# Fitting an antibody Fv to a HigA family antidote protein

A protein surface that mixes hydrophobic and charged groups poses a double problem: a binder must cover the nonpolar side chains without stranding the charges beside them. The site considered here, on a HigA family addiction module antidote protein from Alphaproteobacteria, is such a surface, built from helices and loops that present phenylalanines and prolines among glutamates and an arginine.

Target sequence: MPRTRTHPGEVLREEFMKPLNLSANALALALRVPATRIGDIIRTEKPRAVTADTAIRLARYFGTSPEFWLNLQSAYDLSCTLADRGAAIERDVRPRKEVAA

Starting Fv: VH: DVQLQESGPSLVKPSQTLSLTCSVTGDSKSLLFWSWIRKFPGNRLEYMGYVLSKRITFYNPSLKSRISITRDTSKNQYYLDLNSVTTEDTATYYCANLEQGYWGQGTLVTVSA VL: DIVLTQSPATLSVTPGNSVSLSCRASQSVFNFLHWYQQKSHESPRLLIKYASTLVSGIPSRFRGRGRGTRFRLSINSVETEDFGMYFCQQRLNDPLTFGGGTKLEIK

Here is the predicted structure of the unmutated complex.
């Protein structure tokens, strides 16, 4: 089974919110987003994706680059899709034929 | 407040590993990212990378995997290891938390035979 | 990598005159552009955050403007303590990058 990558919500919860004693409600208020958005991002089951809008808000609040969050999300999505659908995609899509140089 | 201080050798021979320590004093609980930046002769600044946790680091690709940044939370220290140095690695090295604006004083490291 | 190009490389000025320093990004960084000052034998000091926000304690003669790919740092009525190096930094994309710097020196 291919190794899945860590979801950005786990990183947000464990590496930012816990060390700073920052609740989901307090963070949502600071980011000016609904509290349910933060809760859904950090939950362990079926975590919500971090969108570009959320990544920019997190970046501005915590001082990260927006790419910090988006790269975590992209790596998570790729790892999950490869685990779930990788074999099927390999069967469905053939590489474009290369021309010898 | 928070103070950062770099320490380590001022002279390193080519092909060796440059190892520096950043010691942090004061209330640093809000400082999550621990970065290293270097300034070359001629005033060019290069962002080298950071450590957030054992599993979350970033290293500038320009360093070609020669770099490692680690932390020891119990000692409140952060470390830079730069492998296989050449004279092109001669620079002033700074540890910093860029998010809160804390910089060490910098330490000059010369790479010379 | 986002390349930041600063101009001019050196700017000679008589105290009391005003100057403007340029920083151009190879792609849009929106307002994720900061300005630093570094005097001899000192660590960099943050002057301006997010293109135009003056950091607390920095004199009001410093002003940043710009968005996207073109940014300027202005110093109104330069004082003798302002001489030194000035760097722009983008913080949109990793790796974070700095401009090559502008040296502000006495004419």
């Amino acid at each position: 089974m291919p190794r899945t990558r860590t979801h950005p919500g786990e990183v947000l919860r464990e590496e930012f919110m816990k060390p700073l004693n920052l609740s989901a409600n307090a963070l949502a208020l600071a980011l000016r987003v609904p509290a349910t958005r933060i809760g859904d991002i950090i939950r362990t089951e079926k975590p919500r994706a971090v969108t570009a809008d959320t990544a920019i808000r997190l970046a501005r609040y915590f001082g990260t680059s927006p790419e910090f969050w988006l790269n975590l999300q992209s790596a998570y999505d790729l790892s999950c899709t490869l685990a779930d659908r990788g074999a099927a995609i390999e069967r469905d899509v053939r590489p474009r034929k290369e021309v010898a140089a | 407040d928070v103070q950062l201080q770099e320490s380590g050798p001022s002279l390193v021979k080519p092909s060796q590993t440059l190892s520096l320590t950043c010691s942090v004093t004061g209330d640093s609980k809000s400082l999550l990212f621990w970065s290293w930046i270097r300034k070359f002769p001629g005033n060019r600044l290069e962002y080298m990378g950071y450590v957030l946790s054992k599993r979350i680091t970033f290293y500038n690709p320009s360093l070609k995997s020669r770099i490692s940044i680690t932390r020891d939370t119990s000692k409140n220290q952060y470390y830079l290891d730069l492998n296989s140095v050449t004279t092109e690695d001669t620079a002033t090295y700074y540890c910093a938390n860029l998010e809160q604006g804390y910089w060490g004083q910098g330490t000059l490291v010369t790479v010379s035979a | 990598d986002i390349v930041l190009t600063q101009s001019p490389a050196t700017l000679s000025v008589t105290p009391g005159n005003s100057v403007s320093l340029s920083c151009r990004a190879s792609q849009s960084v929106f307002n994720f552009l900061h300005w630093y000052q570094q005097k001899s034998h000192e660590s960099p000091r943050l002057l301006i955050k997010y293109a135009s926000t003056l950091v607390s304690g920095i004199p009001s003669r410093f002003r940043g403007r710009g968005r996207g790919t073109r940014f300027r740092l202005s110093i109104n009525s330069v004082e003798t303590e302002d001489f030194g190096m000035y760097f722009c930094q983008q913080r949109l994309n990793d790796p974070l990058t700095f401009g090559g710097g502008t040296k502000l020196e006495i004419k």

All structures and binding outcomes described here are computed, not measured. HC and LC denote the binder's heavy and light chains, each numbered sequentially rather than by an antibody numbering scheme. Every mutant is made from, and compared with, the best design so far, called the template.

## HC p.Ser30His

Predicted effect on affinity of HC p.Ser30His: essentially none. HC Ser30, in CDR-H1, only grazes target Leu20, and histidine does the same. The larger ring finds no new partner, and the template keeps serine.

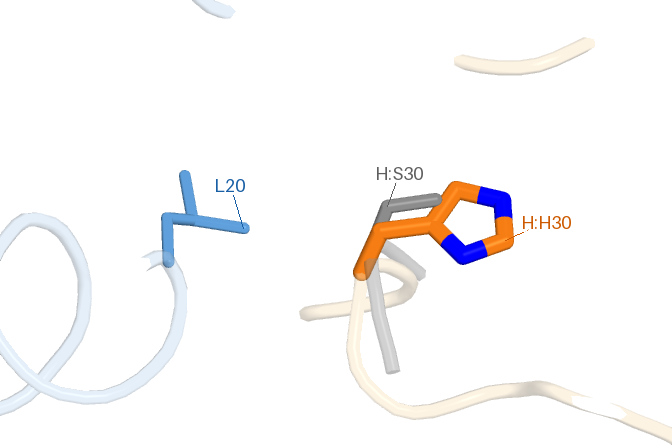
HC p.Ser30His beside target Leu20, with the old side chain gray, the new one orange and target residues blue, as in all close-ups. Here and below, any dashes link polar atoms that lie close in one sampled model; the text follows the consensus of the predictions, so the two can differ.

## HC p.Ser53Asp

Carrying HC p.Ser53Asp, the binder is predicted to bind far worse than the template. HC Ser53, in CDR-H2, lightly touches target Glu15. Aspartate would bring one carboxylate close to another, so repulsion is a plausible cause, but the mutant has no reliable pose in which to check this. It is discarded.

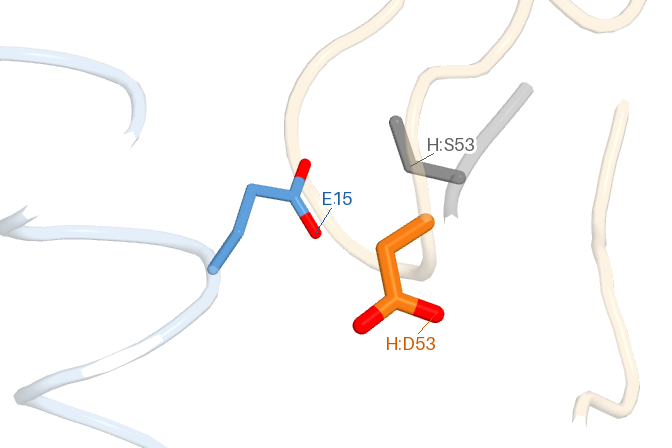
HC p.Ser53Asp and target Glu15.

## LC p.Phe32Trp

When introduced into this binder, LC p.Phe32Trp improves predicted binding. LC Phe32, in CDR-L1, rests against target Pro66. Tryptophan keeps that contact and extends to target Ala59 and Arg60. Aromatic faces pair well with proline rings and with arginine side chains, and the broader indole probably helps by covering more of this patch. The mutant becomes the template.

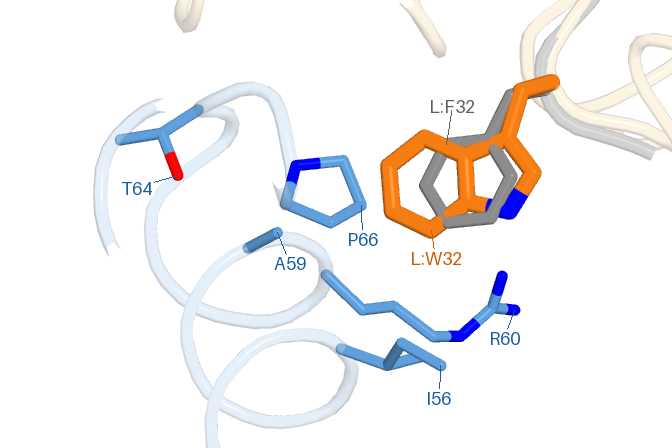
LC p.Phe32Trp with target Ile56, Ala59, Arg60, Thr64 and Pro66.

## HC p.Leu32Phe/p.Phe33Leu/p.Glu99Gln and LC p.Asp94Glu

Against the target, HC p.Leu32Phe/p.Phe33Leu/p.Glu99Gln with LC p.Asp94Glu makes for an unchanged binder in the prediction. In CDR-H1, HC Phe32 meets target Phe16 and Leu20 as leucine does, while HC Leu33 retains target Thr64 and Phe68 but loses Phe16. HC Gln99, in CDR-H3, adds a hydrogen bond to the backbone of target Phe62. LC Glu94, in CDR-L3, preserves the hydrogen bonds to target Ser65 and Glu67 and also packs against the latter.

Elsewhere, HC Arg55 loses a salt bridge with target Glu10, and HC Ile56 leaves target Phe68. Gains and losses may cancel, and the template stands.

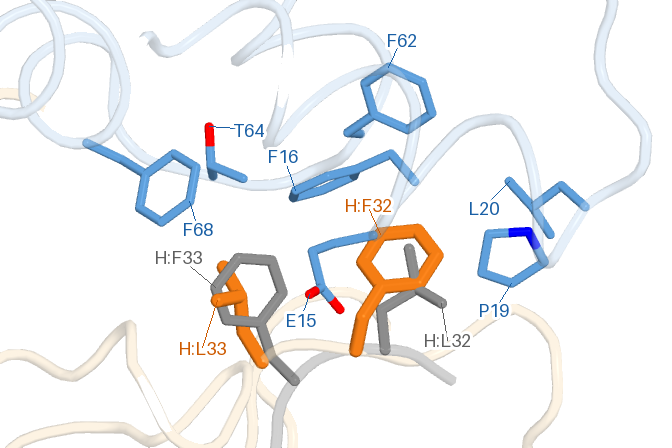
HC p.Leu32Phe/p.Phe33Leu with target Glu15, Phe16, Pro19, Leu20, Phe62, Thr64 and Phe68.

## HC p.Phe33Leu

For HC p.Phe33Leu alone, the model expects binding to hold. HC Phe33 lies against target Phe16, Thr64 and Phe68, whereas leucine merely brushes the last two. The thinner contact has no evident cost, which suggests that an aromatic ring is not essential here. With nothing gained, phenylalanine stays.

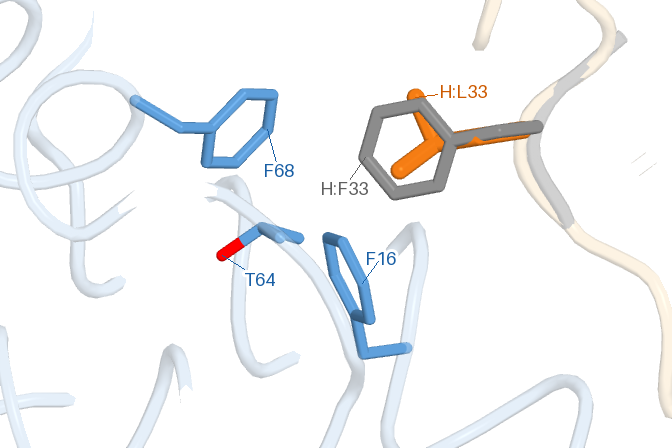
HC p.Phe33Leu with target Phe16, Thr64 and Phe68.

## HC p.Leu32Phe/p.Phe33Leu and LC p.Trp32Phe/p.Asp94Thr

Predicted effect on affinity of HC p.Leu32Phe/p.Phe33Leu with LC p.Trp32Phe/p.Asp94Thr: detrimental. HC Phe32 adds a contact with target Glu15, and HC Leu33 again lacks target Phe16. LC Thr94 removes a negative charge near target Glu67 and hydrogen-bonds to that residue, but gives up target Ser65. LC Phe32 reaches only target Pro66. LC Tyr50 also loses target Arg60, and HC Ile56 loses target Phe68.

Reversing the favorable tryptophan substitution probably contributes, although the other changes may share the cost. None is kept.

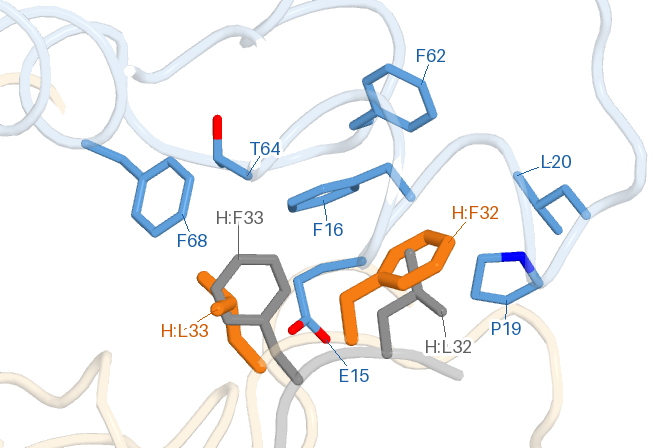
HC p.Leu32Phe/p.Phe33Leu among target Glu15, Phe16, Pro19, Leu20, Phe62, Thr64 and Phe68.

## HC p.Phe33Gly/p.Glu99Gln and LC p.Arg91Ser/p.Asp94Glu

Carrying HC p.Phe33Gly/p.Glu99Gln and LC p.Arg91Ser/p.Asp94Glu, the binder is expected to bind worse than the template. HC Gly33, having no side chain, makes no lasting contact with the target. LC Ser91, in CDR-L3, loses arginine's light touch on target Gly63. HC Gln99 still packs against Gly63, and LC Glu94 keeps the hydrogen bonds of aspartate. Emptying the space beside target Phe16 and Phe68 is a likely liability, though this mutant does not isolate it. The template is retained.

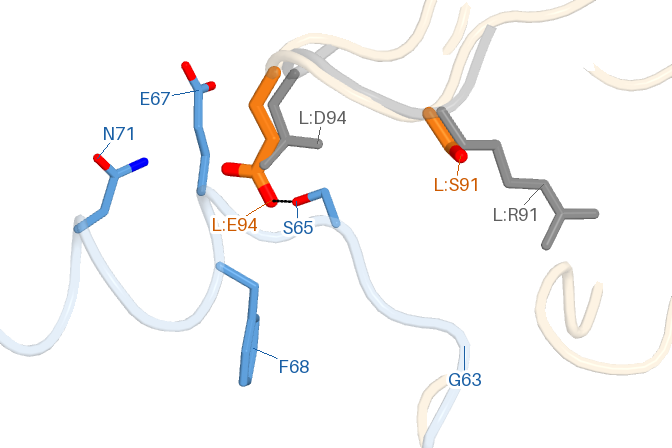
LC p.Arg91Ser/p.Asp94Glu with target Gly63, Ser65, Glu67, Phe68 and Asn71.

## HC p.Glu99Gln

Introduced by itself, HC p.Glu99Gln improves computed binding to the target. Both side chains pack against target Gly63, but glutamine also forms a hydrogen bond to its backbone. An amide can donate to a backbone carbonyl, which a carboxylate cannot, and it is cheaper to remove from water. Either property could explain the gain, which the accompanying substitutions apparently masked in earlier mutants. HC Gln99 enters the template.

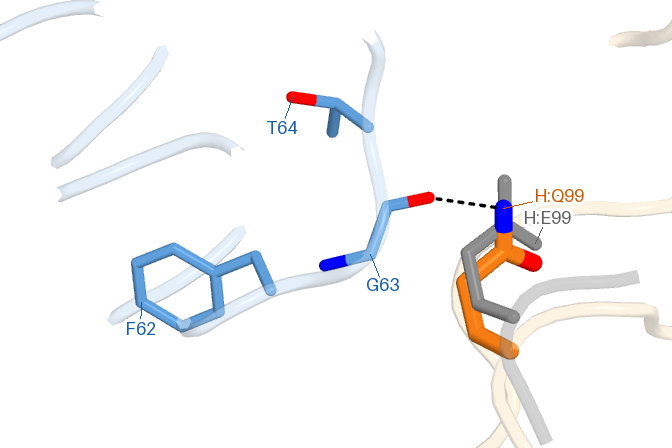
HC p.Glu99Gln with target Phe62, Gly63 and Thr64.

## HC p.Arg55Asp

Against the target, HC p.Arg55Asp makes for a binder of about the same predicted strength. HC Arg55, in CDR-H2, forms a hydrogen bond with target Thr6 and a salt bridge with target Glu10; aspartate sustains neither. The contacts do not explain this tolerance, although polar pairs exposed to water often contribute little net energy. Arginine remains.

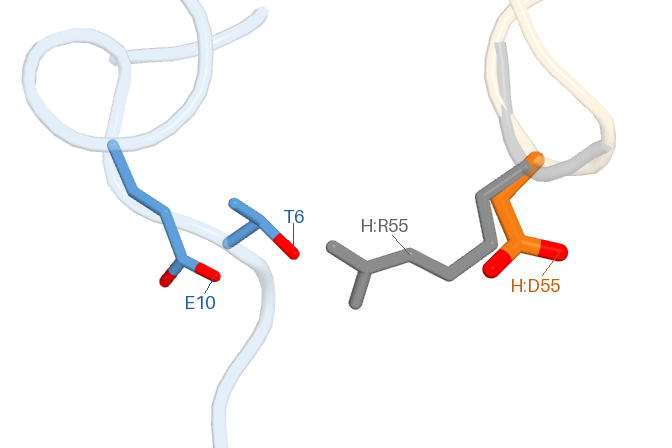
HC p.Arg55Asp with target Thr6 and Glu10.

## LC p.Asn31Asp/p.Asn93Ser/p.Asp94Glu/p.Pro95Val

For LC p.Asn31Asp/p.Asn93Ser/p.Asp94Glu/p.Pro95Val, the model expects binding to rise. In CDR-L1, the faint contact of LC Asn31 with target Arg60 becomes a salt bridge through aspartate. In CDR-L3, LC Ser93 gives up asparagine's hydrogen bond and packing with target Glu67. LC Glu94 loses the hydrogen bond to target Ser65, but keeps its backbone bond to Glu67 and packs against target Phe68. Neither proline nor valine at LC 95 engages the target steadily.

The new charge pair and the longer reach of glutamate are both reasonable explanations, but they cannot be separated. All four substitutions pass into the template.

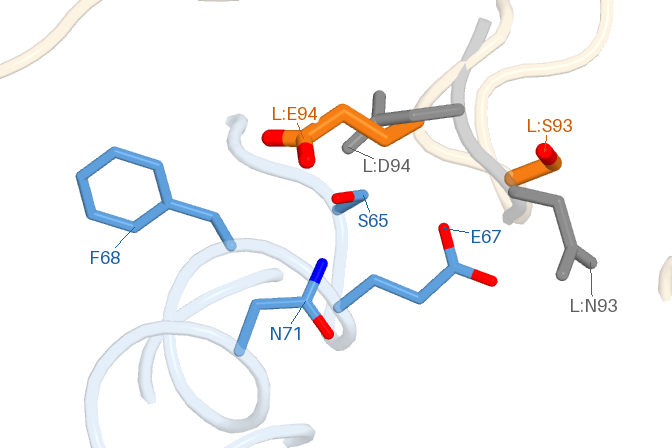
LC p.Asn93Ser/p.Asp94Glu with target Ser65, Glu67, Phe68 and Asn71.

## HC p.Ser53Lys

Predicted effect on affinity of HC p.Ser53Lys: detrimental. Lysine might seem a natural partner for target Glu15, yet serine's light contact is replaced by a backbone hydrogen bond, with no salt bridge. Since aspartate also fares poorly, repulsion alone cannot account for this position. It may accommodate a charge of either sign badly, or have little room. Serine is retained.

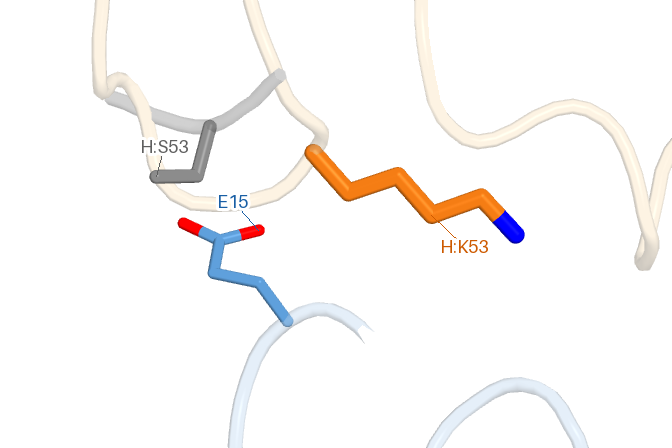
HC p.Ser53Lys and target Glu15, with the old binder laid onto the new pose.

## LC p.Val55Glu

Carrying LC p.Val55Glu, the binder is modelled to bind like the template. Neither residue at this CDR-L2 position makes a persistent target contact, so the added charge presumably has little to act on. The substitution is not adopted.

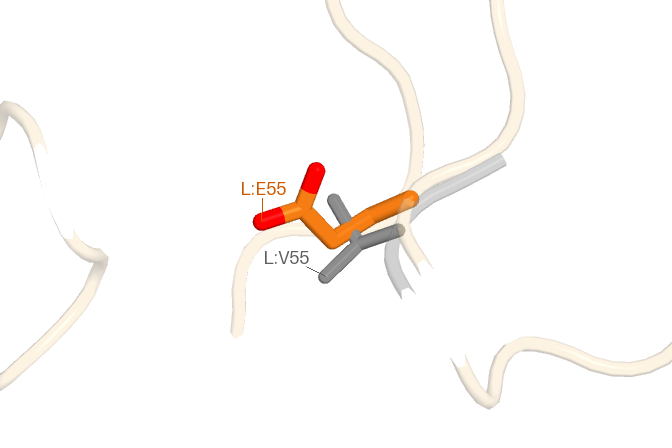
LC p.Val55Glu, with no target residue close enough to be drawn.

## HC p.Lys29Arg/p.Leu32Phe/p.Phe33Pro/p.Phe58Tyr

When introduced into this binder, HC p.Lys29Arg/p.Leu32Phe/p.Phe33Pro/p.Phe58Tyr severely impairs predicted binding. HC Arg29 skims target Pro19 as lysine does, and HC 58 stays clear of the target with either ring. HC Phe32 holds target Phe16 but not Leu20, while HC Pro33 loses all the packing of phenylalanine. HC Ile56 leaves target Phe68, and LC Glu94 gains a hydrogen bond to target Asn71.

Proline also restricts the backbone and lacks an amide hydrogen, so it may distort CDR-H1. It is the leading suspect, though untested alone. The template is unchanged.

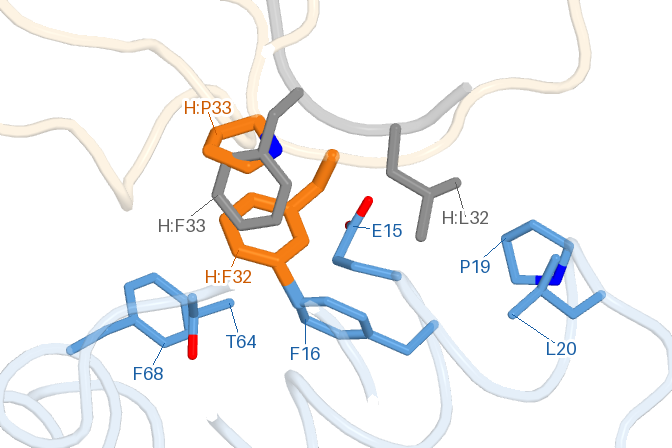
HC p.Leu32Phe/p.Phe33Pro with target Glu15, Phe16, Pro19, Leu20, Thr64 and Phe68.

## HC p.Ser30Gly

Against the target, HC p.Ser30Gly makes for no real change in predicted binding. Glycine remains in marginal contact with target Leu20. Together with the histidine result, this suggests that the side chain here matters little. Serine stays.

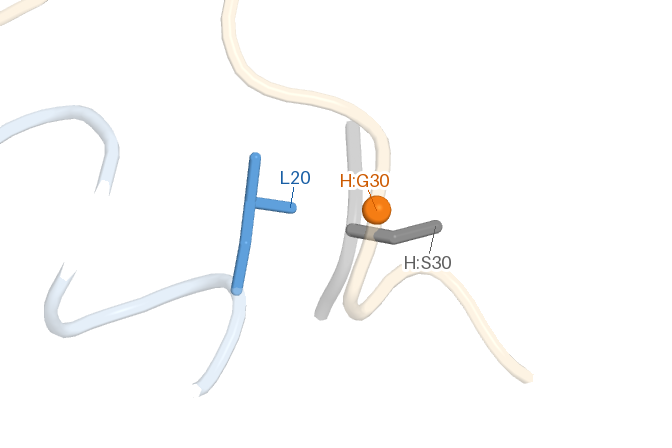
HC p.Ser30Gly and target Leu20.

## HC p.Ser30Arg/p.Ser53Trp/p.Arg55Glu and LC p.Leu92Trp

For HC p.Ser30Arg/p.Ser53Trp/p.Arg55Glu with LC p.Leu92Trp, the model expects binding to fall. HC Arg30 only grazes target Leu20, and HC Glu55 loses the hydrogen bond to target Thr6. HC Trp53 and its neighbor Lys54 gain backbone hydrogen bonds with target Glu15. LC Trp92, in CDR-L3, covers target Pro66 as leucine does, without reaching further. LC Arg91 gains packing on target Thr64, while HC Ile56 loses target Phe68.

Bulk at HC 53 would fit the lysine result, but no single substitution can be blamed. The mutant is set aside.

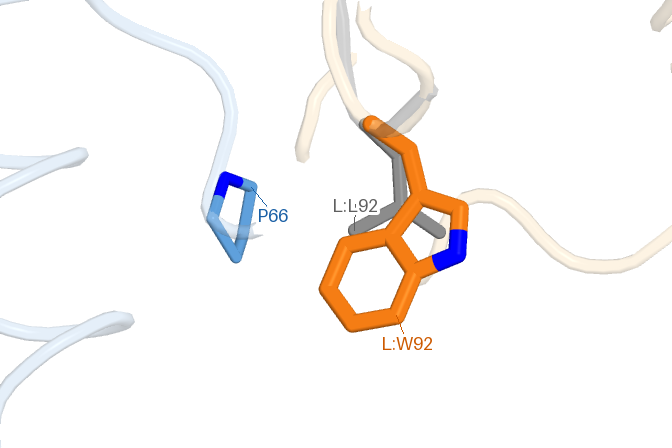
LC p.Leu92Trp and target Pro66.

## HC p.Ile56Leu

Predicted effect on affinity of HC p.Ile56Leu: negligible. In CDR-H2, isoleucine packs against target Val11 and Phe68; leucine keeps Val11 and trades Phe68 for Glu15. Either isomer appears adequate, so losing this Phe68 contact is unlikely by itself to explain the earlier declines. Isoleucine is kept.

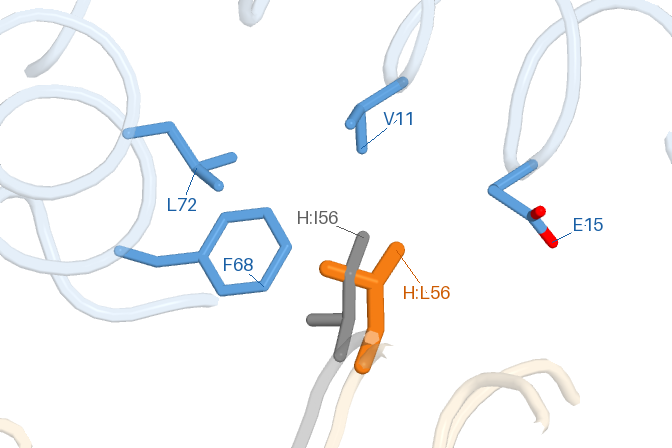
HC p.Ile56Leu with target Val11, Glu15, Phe68 and Leu72.

## HC p.Ser53Thr

Carrying HC p.Ser53Thr, the binder is predicted to match the template. Threonine packs against target Glu15 more fully than serine does, while HC Leu52 loses its own contact there, perhaps an even exchange. A small, neutral side chain thus seems acceptable. The template keeps serine.

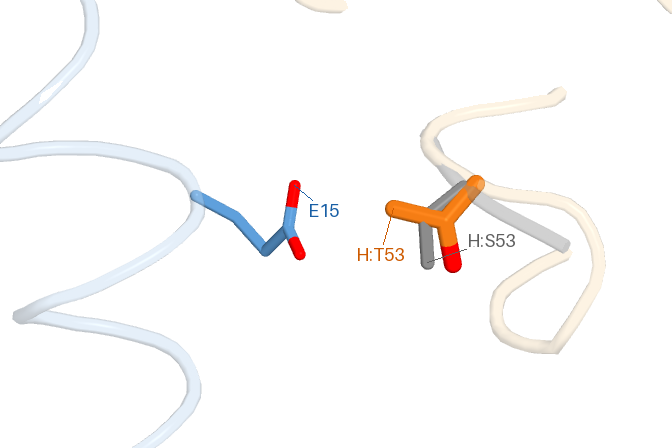
HC p.Ser53Thr and target Glu15.

## The resulting design

The best design carries HC p.Glu99Gln and LC p.Asn31Asp/p.Phe32Trp/p.Asn93Ser/p.Asp94Glu/p.Pro95Val. It is predicted to bind far better than the starting Fv, and its interface is modelled with confidence.

Final Fv: VH: DVQLQESGPSLVKPSQTLSLTCSVTGDSKSLLFWSWIRKFPGNRLEYMGYVLSKRITFYNPSLKSRISITRDTSKNQYYLDLNSVTTEDTATYYCANLQQGYWGQGTLVTVSA VL: DIVLTQSPATLSVTPGNSVSLSCRASQSVFDWLHWYQQKSHESPRLLIKYASTLVSGIPSRFRGRGRGTRFRLSINSVETEDFGMYFCQQRLSEVLTFGGGTKLEIK

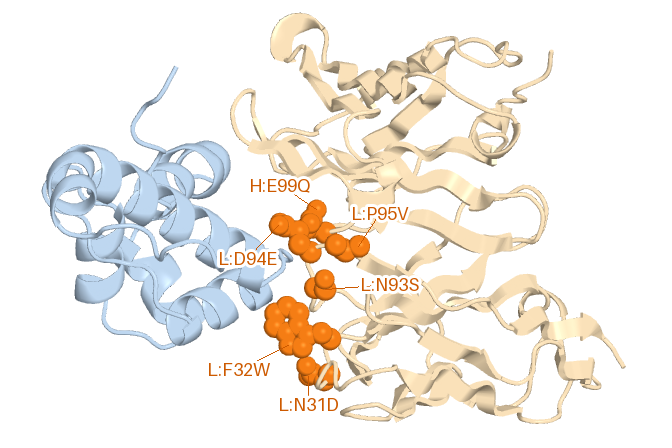
The whole final complex, with the target pale blue, the binder pale orange and side chains that differ from the start as orange spheres.

## What the target asks of a binder

The predictions favor hydrophobic cover over target Val11, Phe16, Leu20 and Phe68, supplied by HC Leu32, Phe33, Tyr50, Leu52 and Ile56. Leucine is tolerated at HC 33 and at HC 56. Around target Ala59, Arg60 and Pro66, they favor the broad ring of LC Trp32, flanked by LC Tyr50 and Leu92. At the backbone of target Gly63, they prefer a neutral hydrogen-bond donor, HC Gln99, to a carboxylate.

LC Asp31 opposite target Arg60 and LC Glu94 beside target Glu67 and Phe68 are also favored, but only as part of a group with LC Ser93 and Val95. HC 30, HC 55 and LC 55 appear permissive.

The predictions argue against charged and probably bulky residues at HC 53, where serine or threonine suits the approach to target Glu15. On the weaker evidence of combined substitutions, they also disfavor glycine or proline at HC 33.